# Designing an antibody Fv against a bacterial mRNA interferase

A lysine sits at the end of a loop on this bacterial mRNA interferase, offering a binder both a charged tip and a long hydrocarbon stem. Around it lie leucine-bearing strands and more charged side chains. The trials below compare variants of an antibody Fv that covers this site.

Target sequence: MVLSKMLNKGDICLVNFNPAKKDEIGKLRPAIILSDNQDSTIFATVVVVPLSSLVIEDNQPYRYFISKRQALEKDSDACIYEIRSLSKSRVGDKIGSVTSSELEDIRQALCDLL

Starting design: VH: EVQLVQSGAEVKKPGASVKVSCKASGYTFTEYHMHWVRQAPGQGLEWIGYIMPDFVYTTYRRKFQGRVTMTADTSTSTVYMELSSLRSEDTAVYYCAREIRYDEDEPPDDYWGQGTLVTVSS VL: DVQVTQSPSSLSASVGDRVTITCRSSQSIPENDGSTLLSWYLHKPGKAPQLLIYEISNRFSGVPDRFSGSGSGTDFTLTISSLQPEDFATYYCQQDLGSRWTFGQGTKVEIK

The predicted pose of the binder on its target:
Amino acid sequence: MVLSKMLNKGDICLVNFNPAKKDEIGKLRPAIILSDNQDSTIFATVVVVPLSSLVIEDNQPYRYFISKRQALEKDSDACIYEIRSLSKSRVGDKIGSVTSSELEDIRQALCDLL
Amino acid sequence: EVQLVQSGAEVKKPGASVKVSCKASGYTFTEYHMHWVRQAPGQGLEWIGYIMPDFVYTTYRRKFQGRVTMTADTSTSTVYMELSSLRSEDTAVYYCAREIRYDEDEPPDDYWGQGTLVTVSS
Amino acid sequence: DVQVTQSPSSLSASVGDRVTITCRSSQSIPENDGSTLLSWYLHKPGKAPQLLIYEISNRFSGVPDRFSGSGSGTDFTLTISSLQPEDFATYYCQQDLGSRWTFGQGTKVEIK
């Protein structure tokens, strides 16, 4: 398998969330990369927010709407509540990206949860 | 009870296309990816690719890129695999197989369709 | 992408024999890593493949204890401690890397 060689903040990549507890988000699914890849030689992990194809209205700041784009062919929610750090080995192909404005909105949503 | 039921055998001429269906039941269709695997006569098992029904995302083995298209219909819980520009080497039994979920709390399950024979001959 | 090579491609054995099949992957498979998995399947003509061993060494539900798996890194082994009549089949190792599956070429176990 050829994995993405470089991870950038705002990339939407396939990420393996298995194994997972029954109540956790699991399986291989799209996720937004939130950590700066420029220091990747120092850190073996990356911070991600998974996407769900179930779009729930008025659920901010828990979820943030991501419209379909590039290879992400389904409108989705970024599940802010499910943010996690995981091994870079779990990150697969890039399938899209979020804008800098969307990335800032996601950061704000995370801050609002905390 | 989980079941994967595939469409019936097909006979095709070289250059044609074939579309094989796999109807899933007994589980939440969008929670599992679906794989396609084939076995040509006298050959081993060969992975073709998978589809994520919930995201309508597909990944194919490089060998099949450009000739295979996988789609899903969530309203009927059915996955389709279409292979175009058929050659005699594409004669095989084609299987759908549900993605294995490796859960910390539960052991995995293993579900395959019954197989669909596709014969490509002049 | 990942290449998986099995050895031998075929073997002849008698009921009661100990059978060993090896599998080598072109990429190292970390132990207990949920993103990289090594499994063994049994396949008989006219039937769908059947999972025998998952995550290198775990027997799938209903699989007899004569089947065992071992290995690490790039080298893996399936052992059948005492071959039974129903074990004559073709065996495949399978690597799952980010939901991309790679099968070995198979090992056909035939009756001597």

Every structure and binding outcome here is computed, and none has been measured. HC and LC mark the binder's heavy and light chains, numbered sequentially rather than by an antibody scheme.

In the starting model, that lysine, target Lys27, meets HC Thr30, His33 and Asp54. HC Met52, Phe55 and Tyr57 cover the neighbouring strands, CDR-H3 reaches target Lys21, and CDR-L1 lies against target Asn16 and Arg90. Each trial modifies the running best, initially this design, and its substitutions carry forward only if the variant ranks higher.

Trial 1. LC Ser35Asp seems to diminish predicted affinity. The CDR-L1 serine rests against target Arg90, so an aspartate might look like a natural salt-bridge partner. Yet the variant has no reliable pose, leaving the loss unexplained. A nearby opposite charge does not guarantee a gain.

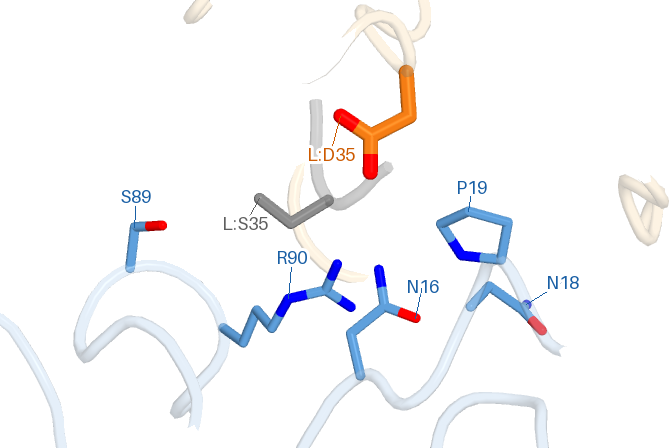
LC Ser35Asp laid onto the earlier pose, with the old side chain gray, the new one orange, and target residues including Asn16 and Arg90 blue. Only one of the repeated predictions is pictured each time, with dashes for its possible hydrogen bonds; the text counts only contacts that most of the models share.

Trial 2. Combining HC Tyr50Leu, Asp54Gln and Asp105Lys with LC Leu97Phe is expected to weaken binding. HC Tyr50 only grazes the target and LC Leu97 has no lasting contact, but HC Asp54 and Asp105 form salt bridges with target Lys27 and Lys21, respectively. Removing both acids plausibly does the damage, though the variant cannot be placed with confidence.

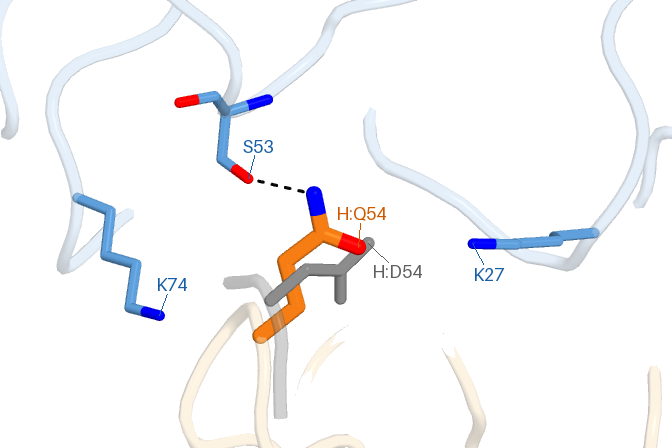
HC Asp54Gln with target Lys27, Ser53 and Lys74.

Trial 3. This trial evaluates HC Met52Ile with LC Ser35Asn. The binder is predicted to bind more weakly than the running best. The methionine lies against target Leu14 and Leu28, and the serine against target Arg90. No dependable pose emerges, and either substitution could be disturbing the fit.

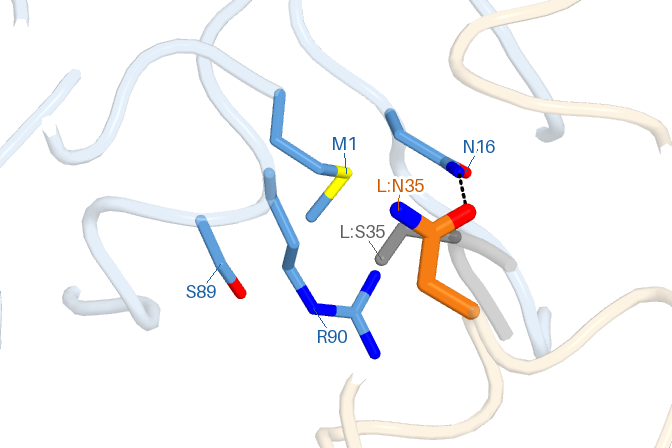
LC Ser35Asn with target Asn16, Ser89 and Arg90.

Trial 4. With HC Met52Ile and Arg101Glu in place, the modelled binder appears to underperform the running best. Besides altering the contact with the two leucines, this reverses a CDR-H3 charge that skims target Asn18, Ala20, Lys21 and Glu24. The new pose is uncertain, and the two effects cannot be separated.

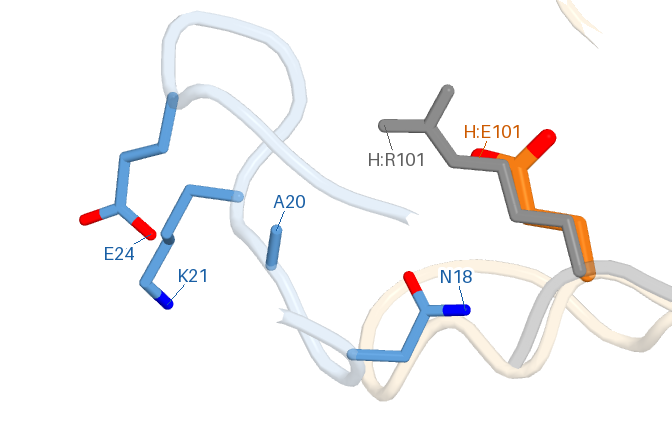
HC Arg101Glu laid onto the earlier pose, with target Asn18, Ala20, Lys21 and Glu24.

Trial 5. Following HC Thr30Leu, Glu31Asp, Tyr57Gly and Asp103Glu, the binder is predicted to hold the target far less tightly. In the running best, the HC Thr30 backbone hydrogen-bonds to target Lys27 and HC Tyr57 covers target Leu14, while the two acids make only glancing contacts. Glycine removes the whole ring and may loosen CDR-H2, but without a trustworthy pose this is just one candidate cause.

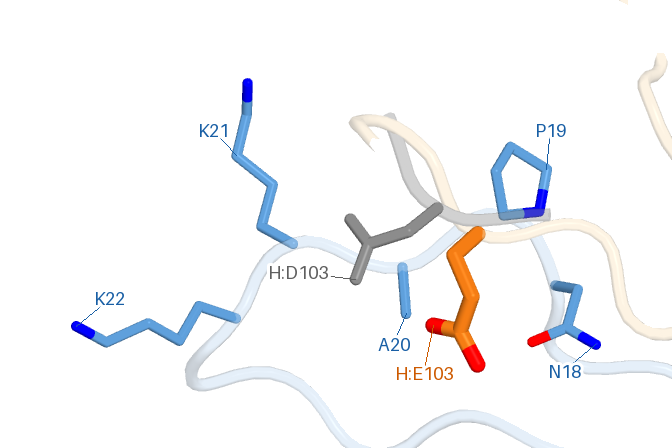
HC Asp103Glu beside the target loop from Asn18 to Lys22.

Trial 6. HC Phe55Arg together with LC Gly34Asn, Leu97Arg and Ser99Met seems to lower computed affinity. The phenylalanine nestles among target Pro30, Leu51, Ser52, Ser53 and Leu72, a partly hydrophobic surface that probably suits a charged arginine poorly. The LC Gly34 backbone bond to target Asn16 may also suffer, whereas the other two positions have little contact to lose. The prediction settles on no clear arrangement.

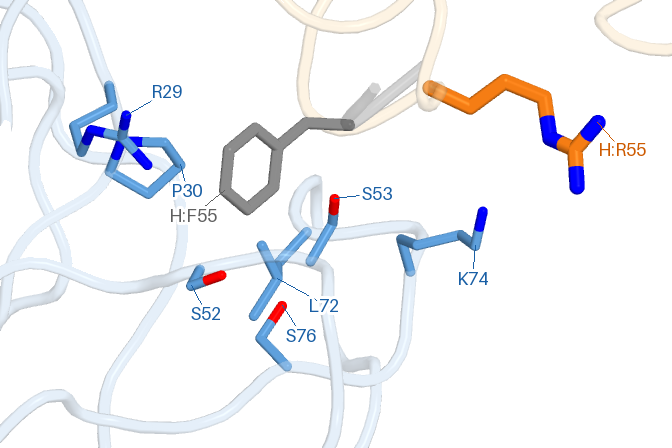
HC Phe55Arg laid onto the earlier pose, with target Pro30, Ser52, Ser53 and Leu72.

Trial 7. LC Arg100Lys is expected to improve binding. The CDR-L3 arginine has no consistent partner, while the lysine forms a salt bridge with target Asp93. Both are positive, so the gain likely comes from geometry, with lysine's compact tip better placed to meet the carboxylate. This variant becomes the running best.

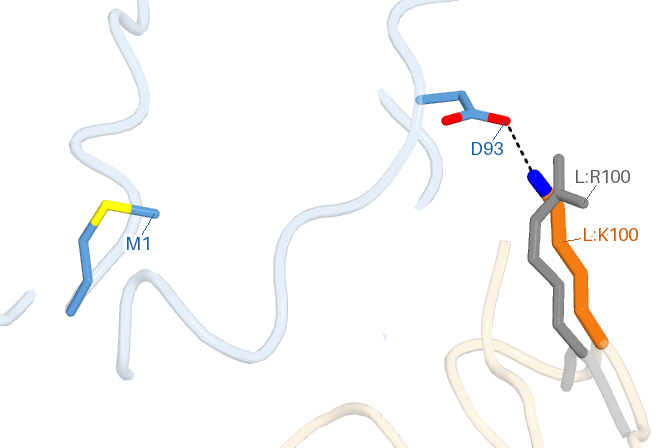
LC Arg100Lys with target Met1 and Asp93.

Trial 8. HC Met52Tyr is evaluated alone. This binder is predicted to bind far more weakly than the running best. Flexible methionine can mould itself to target Leu14 and Leu28, where a broad, rigid ring may not fit. That remains an inference, since the variant has no convincing pose.

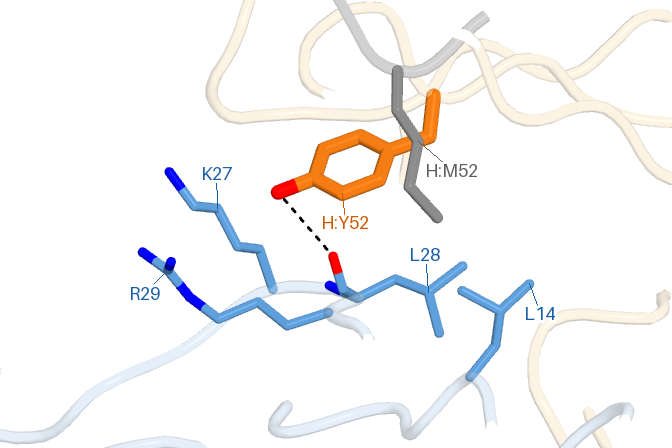
HC Met52Tyr with target Leu14, Lys27, Leu28 and Arg29.

Trial 9. With HC Asp54Gln in place, the modelled binder appears to fall far short of the running best. The aspartate pairs with target Lys27 and also makes a backbone hydrogen bond to target Ser53. Glutamine is longer and neutral, so it cannot keep the salt bridge. This substitution alone leaves the pose unresolved, suggesting that the short acid is an anchor.

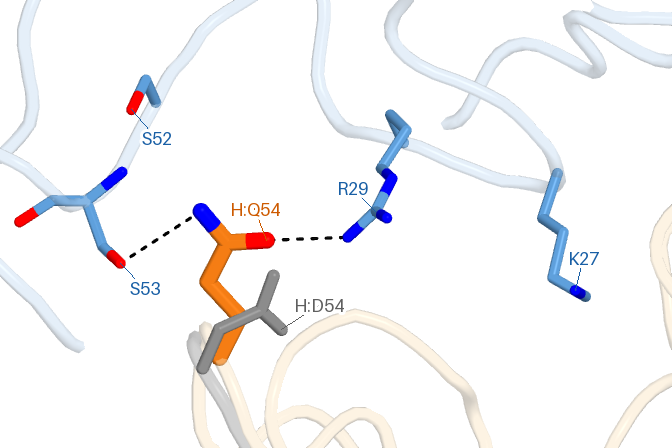
HC Asp54Gln with target Lys27, Arg29, Ser52 and Ser53.

Trial 10. Following HC His33Asp, Tyr57Phe and Asp103Ser plus LC Ser35Asn, the binder is expected to bind less tightly. HC Asp33 gains a salt bridge to target Lys27 but gives up histidine's packing and hydrogen bond with target Leu28. HC Phe57 still covers target Leu14 and Ile95, and LC Asn35 trades a hydrogen bond to target Asn16 for contact with Pro19. HC Ser103 bonds to the target Ala20 backbone, and its CDR-H3 neighbours gain contacts along that loop. Meanwhile, HC Thr30 loses target Lys27 and HC Met52 loses target Leu14. The added contacts apparently do not repay the losses.

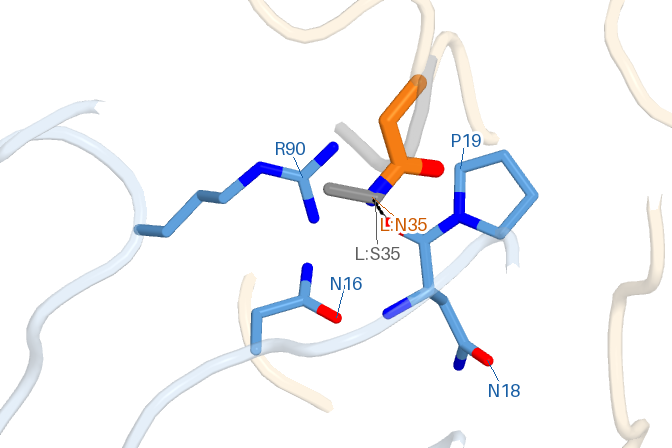
LC Ser35Asn with target Asn16, Asn18, Pro19 and Arg90.

Trial 11. The set HC Phe55Val, Arg101Gln, Tyr102Val and Asp105Lys seems to diminish predicted affinity sharply. Valine probably cannot span the surface that HC Phe55 covers, and HC Lys105 puts a positive charge where an acid pairs with target Lys21. The backbone bond from HC Tyr102 to target Ala20 and the faint contacts of HC Arg101 are also at stake. With no credible pose, the blame cannot be divided.

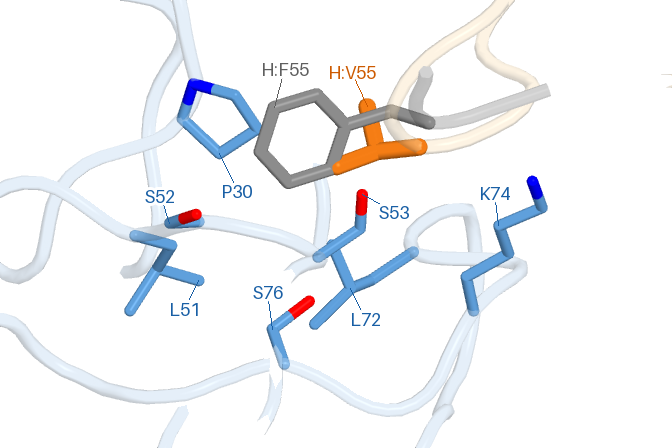
HC Phe55Val with target Pro30, Leu51, Ser52, Ser53 and Leu72.

Trial 12. Combining HC Arg101Leu and Glu104Gln with LC Gly98Leu and Lys100Glu is expected to improve binding greatly. Both leucines turn marginal contacts into packing, HC Leu101 against target Lys27 and LC Leu98 against target Arg90. The other substitutions look costly: HC Gln104 loses the salt bridge to target Lys21 and its hold on Pro19 and Ala20, while LC Glu100 faces target Asp93 with a like charge. The leucines plausibly outweigh this by covering the hydrocarbon stems of the two basic residues. All four substitutions enter the running best.

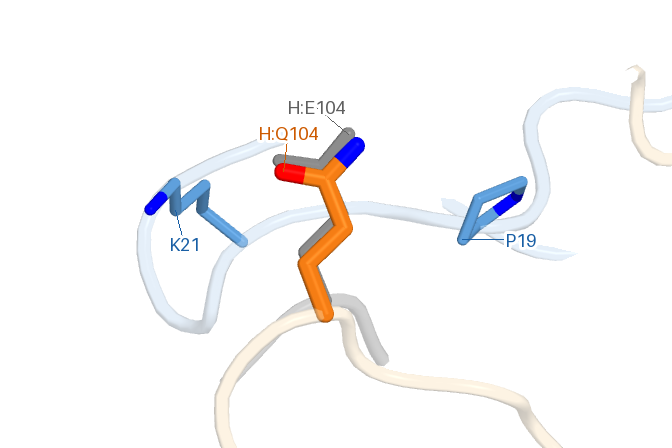
HC Glu104Gln with target Pro19 and Lys21.

Trial 13. This trial evaluates HC Met52Ile by itself. The binder is computed to bind far more weakly than the running best. Isoleucine only brushes target Leu14 and Leu28, where methionine sits snugly, and the HC Glu31 backbone loses its hydrogen bond to target Lys27. Hydrophobicity alone seems insufficient, as the shorter, branched side chain lacks methionine's reach and flexibility.

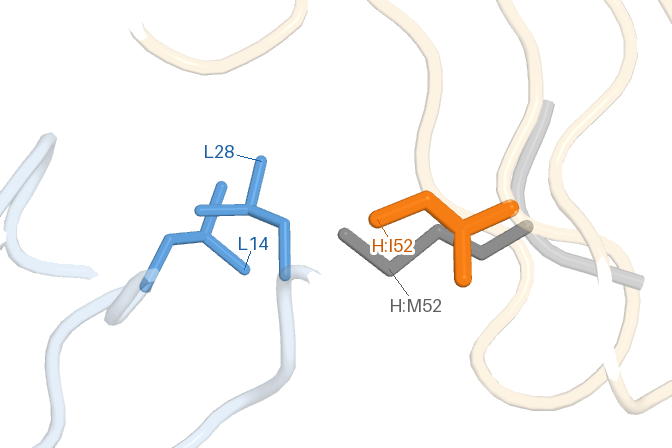
HC Met52Ile with target Leu14 and Leu28.

Trial 14. With HC Met52Phe and LC Ser35Asn in place, the modelled binder appears to trail the running best by a wide margin. The serine now only skirts target Asn16, Ser89 and Arg90, so suspicion falls on the ring introduced beside target Leu14 and Leu28. That would echo the tyrosine result, although the pose is unreliable and the asparagine may contribute.

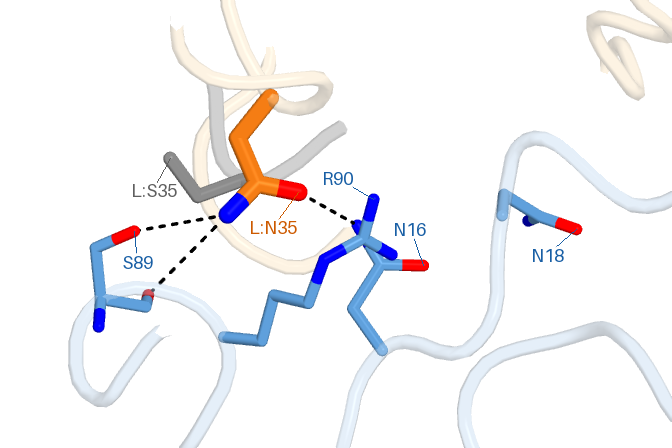
LC Ser35Asn with target Asn16, Asn18, Ser89 and Arg90.

Trial 15. Following HC Glu31Gly, Tyr57Leu and Leu101Ile plus LC Ser35Thr, the binder is predicted to bind less tightly. HC Gly31 keeps the backbone bond to target Lys27, and HC Ile101 still leans on that lysine. However, HC Leu57 meets target Pro30 instead of Leu14 and Ile95, LC Thr35 only grazes target Pro19, and LC Asp33 loses its hydrogen bond to target Ser89. These shifts in CDR-H2 and CDR-L1 are the likelier causes.

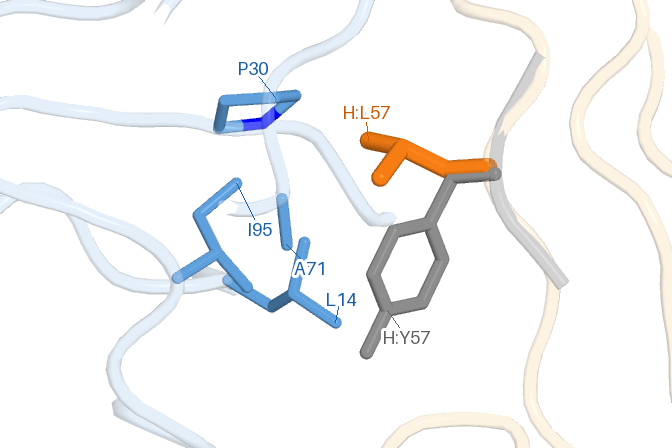
HC Tyr57Leu with target Leu14, Pro30, Ala71 and Ile95.

Trial 16. Pairing HC His33Asp with HC Tyr57Phe is expected to weaken binding. Phenylalanine preserves the contacts with target Leu14 and Ile95. Aspartate, though, loses histidine's packing against target Lys27 and Leu28 and its hydrogen bond to the Leu28 backbone, and HC Met52 slips off target Leu14. The histidine looks like the larger loss, but the tyrosine hydroxyl is not tested separately.

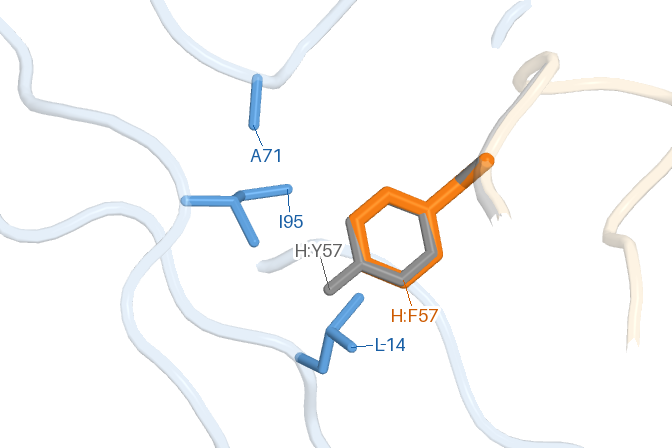
HC Tyr57Phe with target Leu14, Ala71 and Ile95.

Trial 17. HC Gln104Glu and LC Glu100Lys are evaluated together. This binder is predicted to bind more strongly than the running best. Where glutamine hardly engages, HC Glu104 lies along target Lys21, forms a salt bridge with it and bonds backbone to backbone with target Ala20. LC Lys100 replaces the like-charge pairing at target Asp93 with a salt bridge. Both reversions are kept, and they point to the two leucines, jointly, as the source of the gain in trial 12.

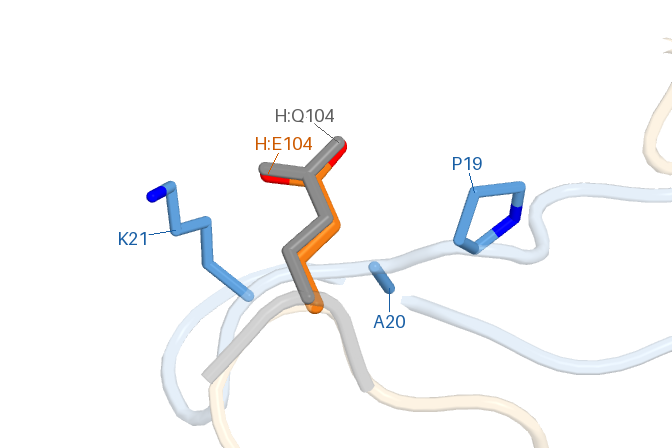
HC Gln104Glu with target Pro19, Ala20 and Lys21.

The trial 17 variant is the best overall. It differs from the start by HC Arg101Leu, LC Gly98Leu and LC Arg100Lys, has a confidently modelled interface, and is predicted to bind far more strongly.

Final design: VH: EVQLVQSGAEVKKPGASVKVSCKASGYTFTEYHMHWVRQAPGQGLEWIGYIMPDFVYTTYRRKFQGRVTMTADTSTSTVYMELSSLRSEDTAVYYCAREILYDEDEPPDDYWGQGTLVTVSS VL: DVQVTQSPSSLSASVGDRVTITCRSSQSIPENDGSTLLSWYLHKPGKAPQLLIYEISNRFSGVPDRFSGSGSGTDFTLTISSLQPEDFATYYCQQDLLSKWTFGQGTKVEIK

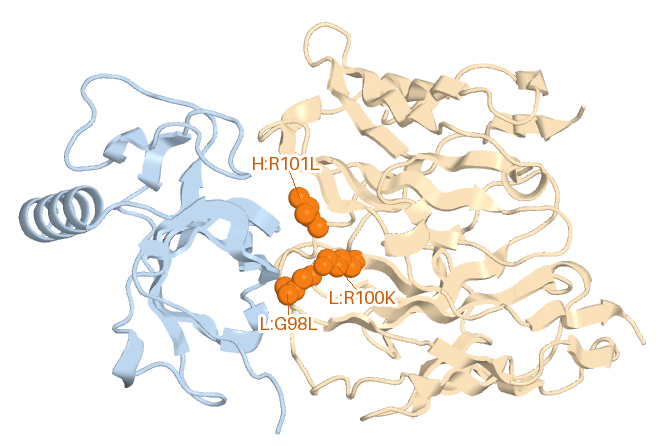
The final complex, with the target pale blue, the binder pale orange and the side chains that differ from the start as orange spheres.

The predictions favor a binder that surrounds target Lys27, with a short acid at HC 54 for its charge, histidine at HC 33 and leucine at HC 101 for packing, and backbone hydrogen bonds from HC 30 and 31. On the neighbouring strands, they favor flexible methionine at HC 52 against target Leu14 and Leu28, phenylalanine at HC 55 over target Pro30 and Leu51, and tyrosine at HC 57 over target Leu14 and Ile95.

Around that core, the preferred design has acids at HC 104 and 105 for target Lys21, lysine at LC 100 for target Asp93, and leucine at LC 98 with a small serine at LC 35 against target Arg90.

The clearest things to avoid are isoleucine or an aromatic ring at HC 52, glutamine at HC 54 and aspartate at LC 35. Less directly, the combined substitutions argue against removing the rings at HC 33, 55 and 57, or facing target Lys21 or Asp93 with a like charge.